Designing an antibody Fv against YqfT

The target was YqfT, an uncharacterized protein from Bacillus subtilis. The site was a largely helical surface that combined its amino-terminal region with hydrophobic residues near the other end of the sequence.

Target sequence: MILFQRIILQRLNQATADDLLKYSKQYGISLTRSQAVEVANLLYGKNVNIFNESERMRLLKQVETITSKETAQTVNELFKQFTS

Starting Fv: VH: QVQLVESGGGVVRPGRSLRLSCAASGFTFSDSIMNWVRQAPGKGLEWVAYIETDGDSKYYRDSVKGRFTISRDDSKNTLYLQMNSLRTEDTAVYYCARSKYYFDSDGDLQLEEPVWGLGTTVTVSS VL: DIVMTQSPLSLSVTPGEPASISCRSSQSLEKLLIPVILDWYLQKPGHSPQLLIYLVSNRASGVPDRFSGSGSGTEYTLKISRVEAEDVGVYYCMQFTEGSITFGQGTKLEIK

Computed backbone of the complex, before any changes:
């Protein structure tokens, strides 16, 4: 699944706060603009590899700190669509 | 000059096997996702299989799973389709095709014009 | 497998007139973080298919601007603003999702 993993990673690396707000509404995730900016700063240009378990868990912990345990769990479930 | 040339087609009875080959030239074969696509006489295009650059990620249309195996030999710039347990409905021209997507040396997703071969004919009849 | 249904399956057009071909998918092609990979191909008589439109709306190199693509979700359209004699052939939409590539049935375009 090399192609689609690389597409996903490139899209995450370019994610903006506006992108994250759009996704949050689409998936029913409560996210303020302030939180979206903070999460985007974790992703934009950082080359985070969510297919690496260590990097993914680190990201999810940072997301939990910025948002909530519930939000981080929902994001983890969304990532499981790709990481199985 | 980018080129794909298929070979190995022929006329066989149902239940027999054929192996198709596709010789690639003019591009870095090992960086490309490769496909087999077929077209029955007077019918539309039908995707058969694709293989990613690792040589292990392989995907098939449901009707050929378990009978066909796609493979690649990057040292020979060659794509293969092993077709076992052939059926009359497998009768078609088989095209080799390069995907329009590849990853450059920096790891960035790039787009290039997809390439199709001229096809090789497989006829399965009793 | 995702089924792609084209309409119409046959189209006869007077040169200079517009043409429109639709393609409907059995499920939405939109997916988190992945662009919609919906392409249009033209197969001219006696030739291998050639790419016209990729990623829904982008023209391939050398394709005239009278060709355009649009759509979202389950509904996608190829438009030819002014049909020319060289446009004769069979048009296919194609979707590419992880592990799945599906063509529409084809739309034969002929000149009146």
């Amino acid at each position: 699944m090399i192609l689609f993993q690389r597409i996903i990673l490139q899209r995450l690396n370019q994610a903006t706060a506006d992108d994250l707000l759009k996704y949050s509404k689409q998936y029913g995730i409560s996210l303020t603009r302030s939180q979206a900016v903070e999460v985007a700063n974790l992703l934009y240009g950082k080359n985070v590899n969510i297919f690496n378990e260590s990097e993914r868990m680190r990201l999810l912990k940072q997301v939990e700190t910025i948002t909530s345990k519930e939000t981080a769990q929902t994001v983890n479930e969304l990532f499981k669509q790709f990481t199985s | 000059q980018v080129q794909l040339v298929e070979s190995g087609g022929g006329v066989v009875r149902p239940g027999r096997s054929l192996r198709l080959s596709c010789a690639a030239s003019g591009f870095t074969f090992s960086d490309s996702i490769m496909n087999w696509v077929r077209q029955a006489p007077g019918k539309g295009l039908e995707w058969v299989a694709y293989i990613e650059t690792d040589g292990d990620s392989k995907y098939y249309r449901d009707s050929v799973k378990g009978r066909f195996t796609i493979s690649r030999d990057d040292s020979k710039n060659t794509l293969y389709l092993q077709m076992n347990s052939l059926r009359t409905e497998d009768t078609a021209v088989y095209y080799c095709a390069r995907s329009k997507y590849y990853f450059d040396s920096d790891g960035d997703l790039q787009l290039e014009e997809p390439v199709w071969g001229l096809g090789t004919t497989v006829t399965v009849s009793s | 497998d995702i089924v792609m249904t084209q309409s119409p399956l046959s189209l006869s057009v007077t040169p200079g007139e517009p043409a429109s071909i639709s393609c409907r998918s059995s499920q939405s092609l939109e997916k988190l973080l992945i662009p919609v990979i919906l392409d249009w191909y033209l197969q001219k008589p006696g030739h291998s298919p050639q790419l016209l439109i990729y990623l829904v709306s982008n023209r391939a190199s050398g394709v005239p601007d009278r060709f355009s693509g649009s759509g979202s979700g389950t509904e996608y359209t190829l438009k030819i603003s002014r049909v020319e004699a060289e446009d004769v052939g069979v048009y296919y939409c194609m979707q590419f999702t992880e592990g799945s590539i599906t063509f529409g049935q084809g739309t034969k375009l002929e000149i009146k």

All structures and outcomes here came from model predictions, not from experiments. The prefixes H: and L: mark the binder's heavy and light chains, target residues have no prefix, and numbering is sequential along each chain.

At the start, H:E52 hydrogen-bonded to the backbone of M1, I2 and L3, while CDR-L3 lay against M1, L3 and F4. In CDR-L1, L:L32 and L:L33 covered a patch that included I8, L12, Y23, Y27 and F82. Each step mutated the incumbent, the best design so far, and was compared with it.

Step 1. L:E98F, in CDR-L3, was predicted to be tolerated, without displacing the incumbent. Glutamate had touched M1 and F4, whereas phenylalanine reached only M1. An aromatic ring brought no evident benefit, despite these hydrophobic neighbours.

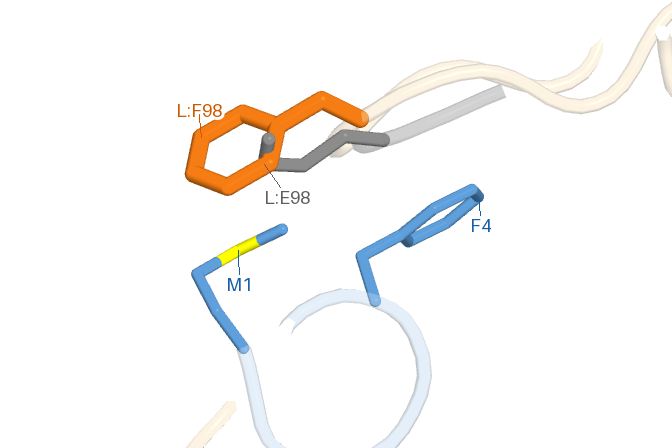
L:E98F beside M1 and F4, with the old side chain in gray, the new one in orange and target residues in blue. Each close-up shows one of several predicted models, with close polar atoms joined by dashes; the description keeps to bonds found in a majority of the models.

Step 2. H:E52F, H:D108Y and L:L32Y together ranked far lower. The complex could not be modelled reliably, so the new contacts were unknown. Phenylalanine could not supply the hydrogen bonds of H:E52, a possible cost, but any of the three mutations might have been responsible.

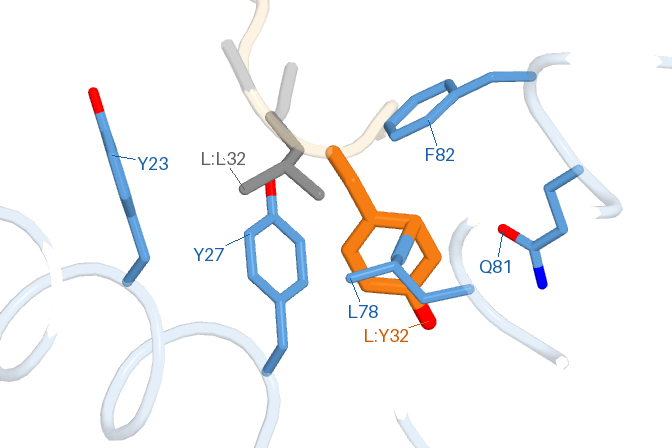
L:L32Y among Y23, Y27, L78, Q81 and F82.

Step 3. For H:D54M, H:Y101L and L:P35Y, the predicted effect was strongly negative. The original residues had rested against I2, L3 and I7, respectively, so three loops facing the target's first helix changed at once. No dependable pose emerged to show which change mattered.

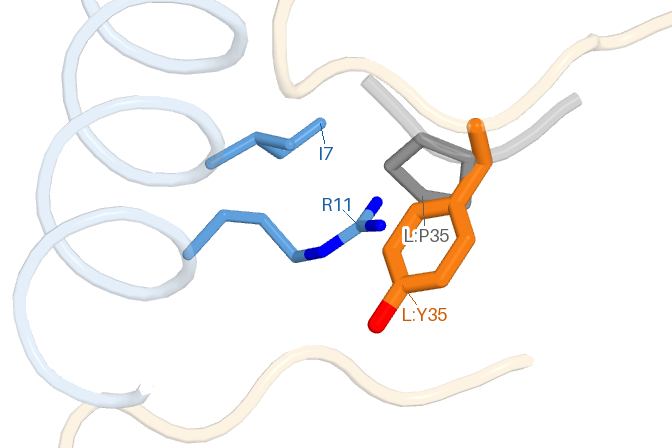
L:P35Y near I7 and R11.

Step 4. H:E52Y, H:L109T and L:L32W ranked about level with the incumbent, which stayed. In a shifted pose, tyrosine lay against M1 and L3 without glutamate's hydrogen bonds, while threonine left I7 and bonded to the backbone of L3 and F4. Tryptophan reached L12, L20 and F79. The new backbone bonds may have offset those lost.

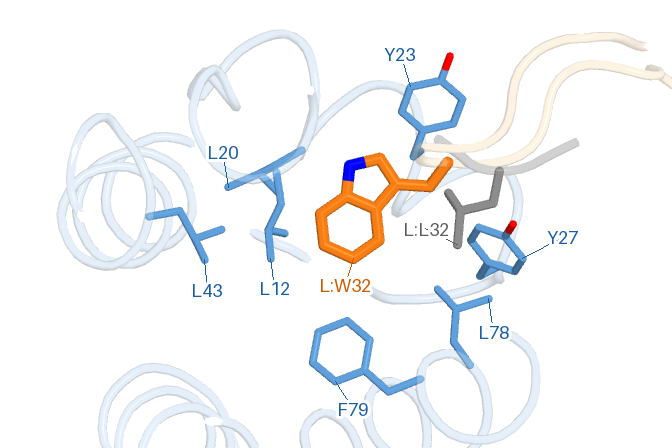
L:L32W with L12, L20, Y23, Y27, L78 and F79.

Step 5. H:Y59W, L:L32M and L:I37L left the ranking essentially unchanged. Tryptophan traded a hydrogen bond to the M1 backbone for packing, and leucine preserved the contact with F4. Methionine lost Y23 but kept Y27, L78 and F82, suggesting that this patch could accept different hydrophobic shapes.

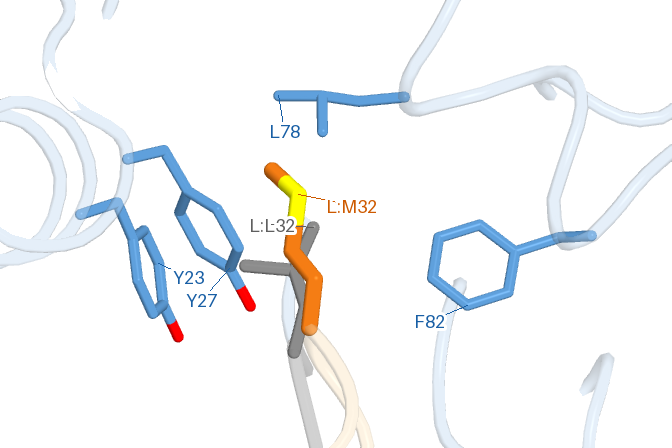
L:L32M beside Y23, Y27, L78 and F82.

Step 6. L:K31N, L:L33F and L:F96W were predicted to be tolerated, with no gain. Asparagine only grazed F82, and tryptophan retained L3 and F4. Phenylalanine at L:33 exchanged leucine's packing against I8, R11, L12 and Y23 for contact with F82, while its backbone hydrogen-bonded to R11.

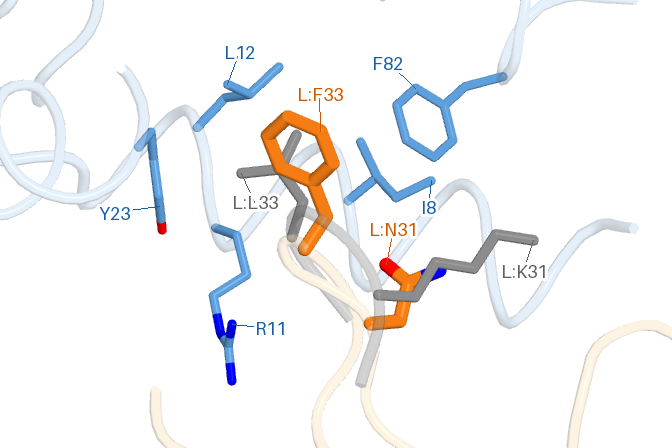
L:L33F and L:K31N with I8, R11, L12, Y23 and F82.

Step 7. L:L33F alone was inferior by the score. The ring kept I8, L12 and Y23 and reached F79, but lost R11, and L:P35 came away from I7. The bulkier residue may have disturbed how this version of the loop sat on the helix.

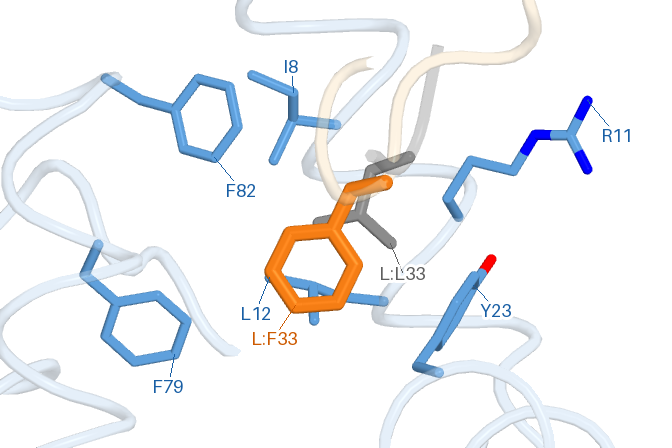
L:L33F among I8, R11, L12, Y23, F79 and F82.

Step 8. H:F103D, L:T97I and L:E98W were predicted to be damaging. Aspartate added a salt bridge to R6, isoleucine settled against F4, and tryptophan left F4 while reaching I8 and F82. Elsewhere, L:P35 lost I7 and H:S57 lost its bond to M1. These mixed changes did not clearly explain the decline.

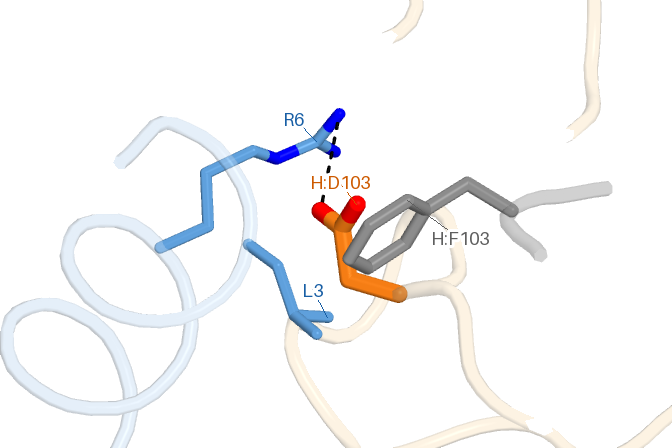
H:F103D near L3 and R6, with the old binder laid onto the new pose.

Step 9. H:D108N, L:L38F and L:E98P ranked far higher, and all three entered the incumbent. Neither H:N108 nor L:F38 touched the target consistently, and proline met M1 and F4 as glutamate had. Nearby, H:F103 gained Q10 and the H:D106 backbone bonded to Q14. Proline might have stiffened CDR-L3 or removed a charge poorly suited to its hydrophobic neighbours, but no mutation was isolated and the contacts explained little.

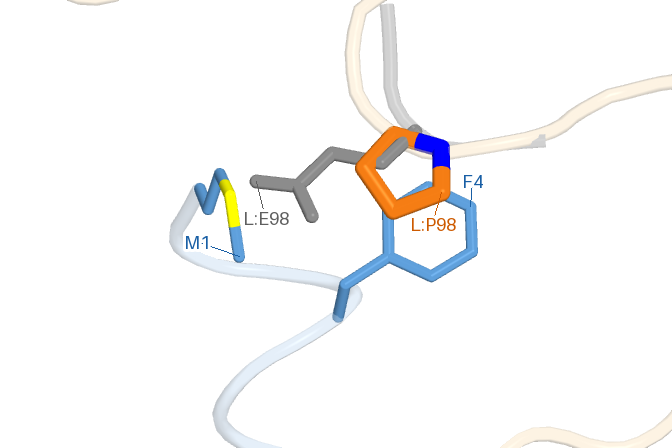
L:E98P beside M1 and F4.

Step 10. L:F96M had a neutral predicted effect and was not kept. Methionine lay against L3 and F4 just as phenylalanine had, suggesting that hydrophobic bulk mattered more here than aromaticity.

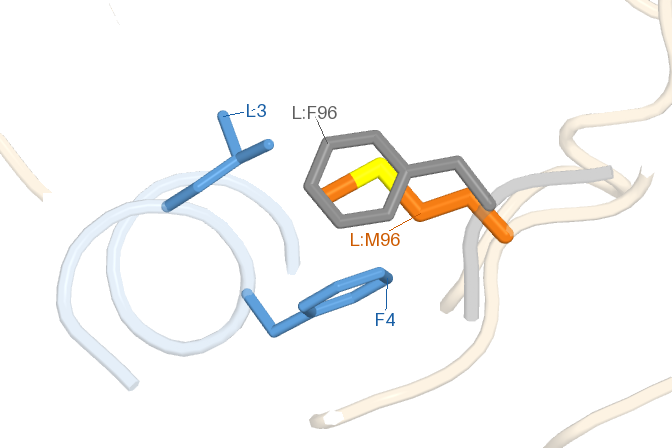
L:F96M next to L3 and F4.

Step 11. L:L33F, tried alone on the updated incumbent, ranked lower. Phenylalanine retained I8, R11, L12 and Y23 and added F79, so the contacts offered no explanation. Touching more of the target did not guarantee a better prediction.

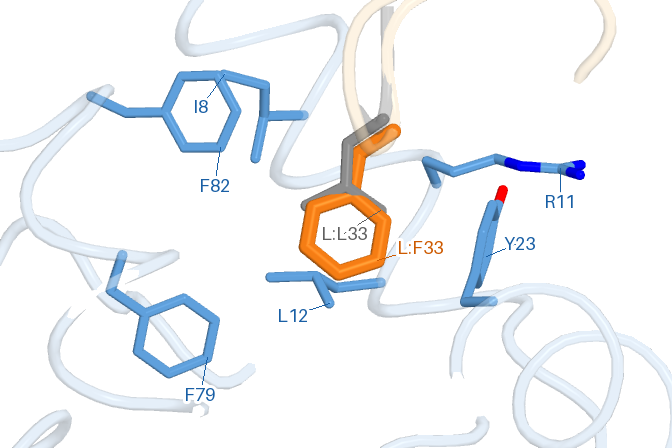
L:L33F with I8, R11, L12, Y23, F79 and F82.

Step 12. H:T53P, L:L33F and L:P98E were far inferior by the score. Proline at H:53 lost a marginal contact with I2, phenylalanine reached F82, and the restored glutamate held M1 but not F4. H:Y101 also parted from L3. Weakened packing around L3 and F4 was a plausible cause, although L:L33F had already been costly alone.

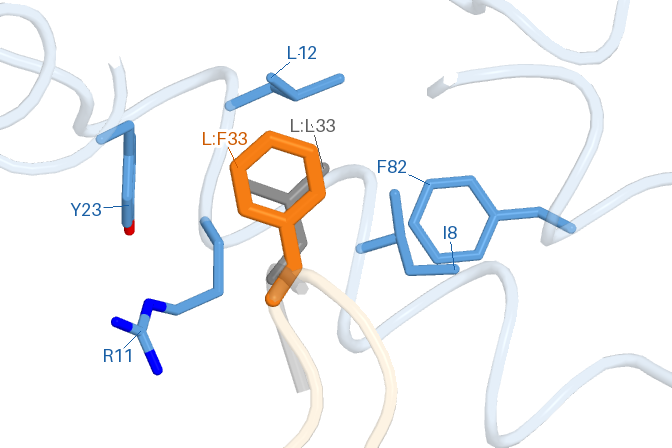
L:L33F beside I8, R11, L12, Y23 and F82.

Step 13. L:P35W was predicted to be tolerated, and the incumbent stood. Tryptophan extended proline's contact with I7 to Q10 and R11. There appeared to be room for a large ring here, which made L:P35Y a less obvious culprit in step 3.

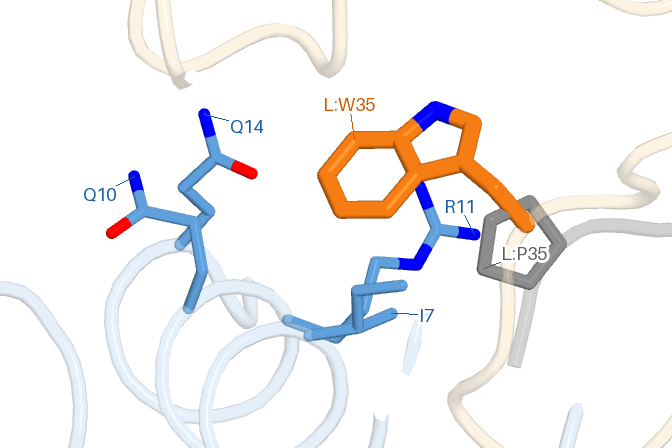
L:P35W along I7, Q10, R11 and Q14.

Step 14. H:F103W, L:K31N and L:L33F were predicted to be advantageous and were carried forward. Tryptophan kept R6, I7 and Q10. Lysine had made no stable contact, but the backbones of L:N31 and L:L32 now bonded to R11. L:F33 left R11 and Y23 to sit among I8, L12, Y27, L78, F79 and F82, and L:E30 formed a salt bridge with K22. L:L33F had escaped a penalty only alongside L:K31N, so asparagine may have helped the loop accommodate the ring, though the pair was never tested alone.

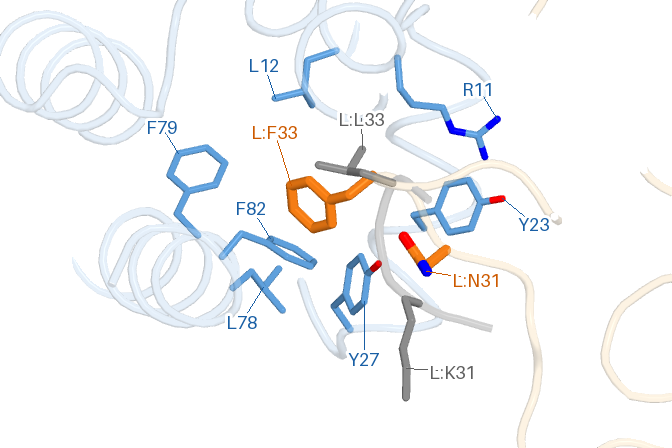
L:L33F and L:K31N among R11, L12, Y23, Y27, L78, F79 and F82.

Step 15. H:W103F, L:N31R and L:F33L ranked about the same and were not adopted. Contacts at H:103 were unchanged, while arginine lost the backbone bond to R11 and merely brushed Y27. Leucine returned toward R11 and Y23, and L:L32 picked up L78 and F82, perhaps compensating for its smaller neighbour.

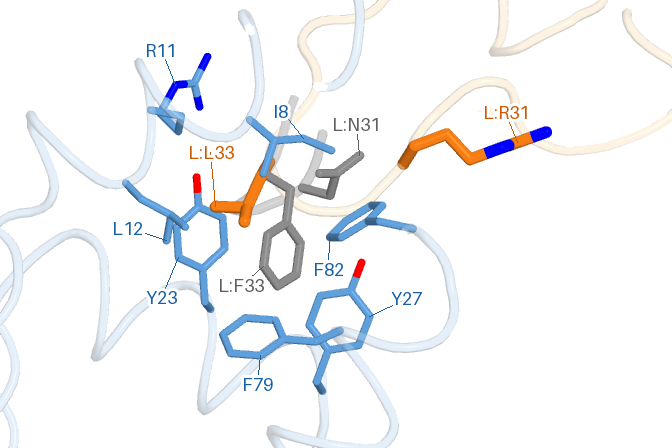
L:F33L and L:N31R with I8, R11, L12, Y23, Y27, F79 and F82.

Step 16. The predicted effect of H:I33M, H:E52I and L:F96N was strongly negative. No trustworthy placement of the binder resulted. All three original residues had engaged L3, so removing the carboxylate at H:52 while making L:96 polar may have undermined both hydrogen bonding and packing at the amino terminus.

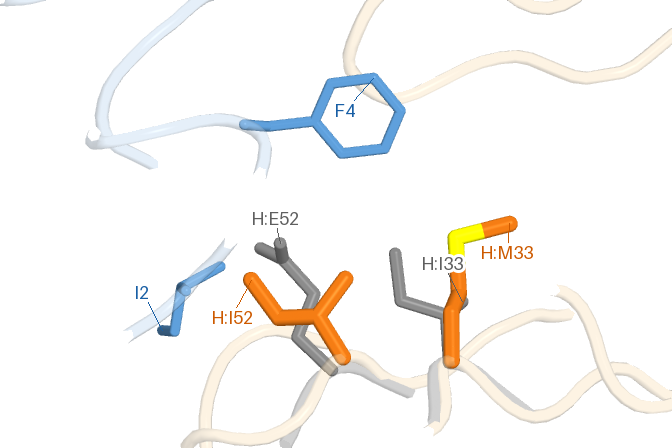
H:E52I and H:I33M near I2 and F4, with the old binder laid onto the new pose.

Step 17. H:W103L ranked slightly higher and joined the incumbent. Leucine stayed against R6 and Q10 but gave up I7. The contacts did not account for the small gain, though they suggested that an aliphatic residue sufficed against those long polar side chains.

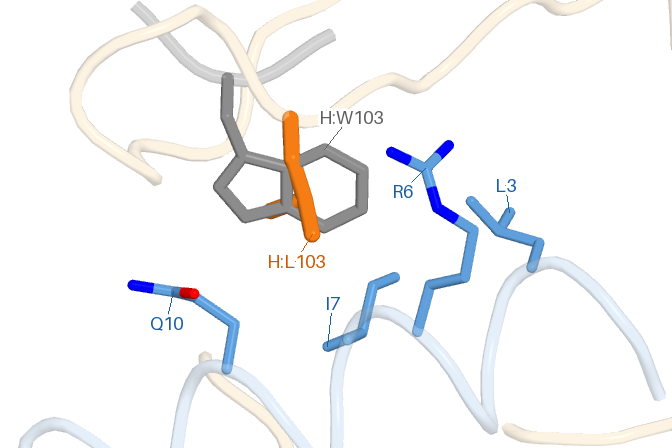
H:W103L beside L3, R6, I7 and Q10.

Step 18. L:L32F made no appreciable difference to the ranking, and leucine remained. Phenylalanine preserved the backbone bonds to R11 and Y27 and added L12 and A15 to the packing against L20, Y23 and Y27. Meanwhile, L:E30 lost its backbone bond to Q26, possibly cancelling any benefit.

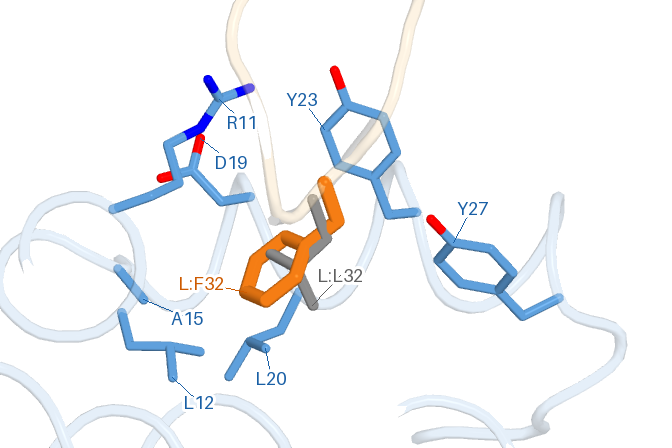
L:L32F among R11, L12, A15, L20, Y23 and Y27.

Step 19. H:Q110E, L:E30D and L:F33L were predicted to be severely damaging. H:110 made no lasting contact in either form, and leucine touched the same residues as phenylalanine. The shorter aspartate lost the K22 salt bridge, and its backbone bonded to Y27 instead of Q26, while L:L32 lost L20 and L:P35 lost R11. A less well seated CDR-L1 was a reasonable inference, but no single mutation could be blamed.

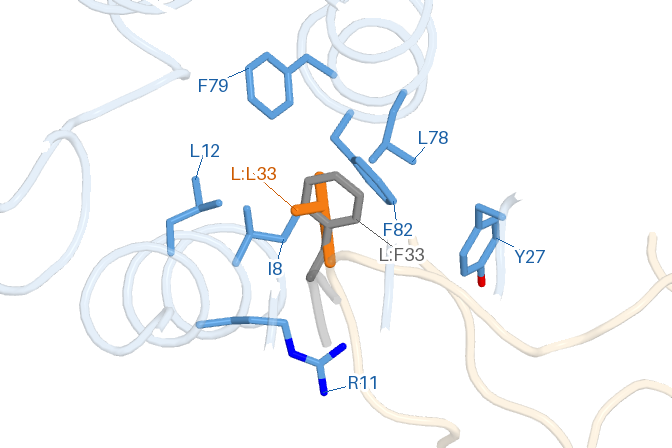
L:F33L with I8, R11, L12, Y27, L78, F79 and F82.

The best design came from step 17 and carried H:F103L, H:D108N, L:K31N, L:L33F, L:L38F and L:E98P. It ranked far higher than the start, with a confidently predicted interface.

Final Fv: VH: QVQLVESGGGVVRPGRSLRLSCAASGFTFSDSIMNWVRQAPGKGLEWVAYIETDGDSKYYRDSVKGRFTISRDDSKNTLYLQMNSLRTEDTAVYYCARSKYYLDSDGNLQLEEPVWGLGTTVTVSS VL: DIVMTQSPLSLSVTPGEPASISCRSSQSLENLFIPVIFDWYLQKPGHSPQLLIYLVSNRASGVPDRFSGSGSGTEYTLKISRVEAEDVGVYYCMQFTPGSITFGQGTKLEIK

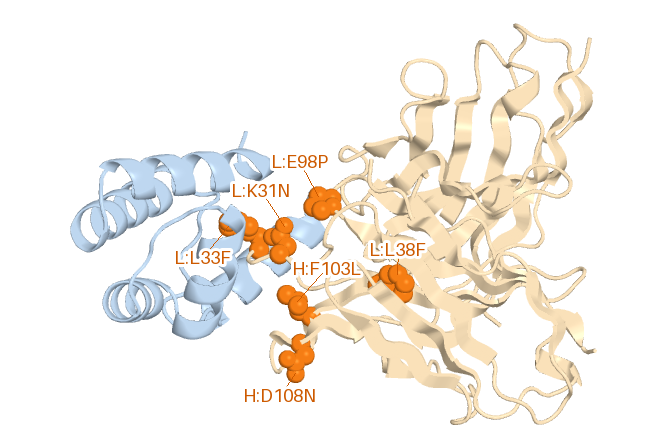
The final complex, with the target in pale blue, the binder in pale orange and side chains that differ from the start as orange spheres.

The predictions favored a binder that held two neighbouring regions. At the amino terminus, the polar side chains of H:E52 and H:Y59 bonded to the target backbone, while H:I33, H:Y101, L:I37, L:F96 and L:P98 gave L3 and F4 hydrophobic cover. Further along the helix, leucine was slightly preferred to tryptophan at H:103. In the second region, CDR-L1 placed hydrophobic residues at L:32, L:33 and L:34 across the patch running from I8 to F82, supported by backbone bonds to R11 and a glutamate at L:30 that reached K22.

The predictions argued against adding bulk merely to gain contacts: larger rings at L:32, L:35 and L:98 earned nothing, and phenylalanine at L:33 was acceptable only in combinations that included L:N31. They also disfavored combinations that stripped the amino-terminal hydrogen bonds without replacement, loosened packing on L3 and F4, or shortened L:E30.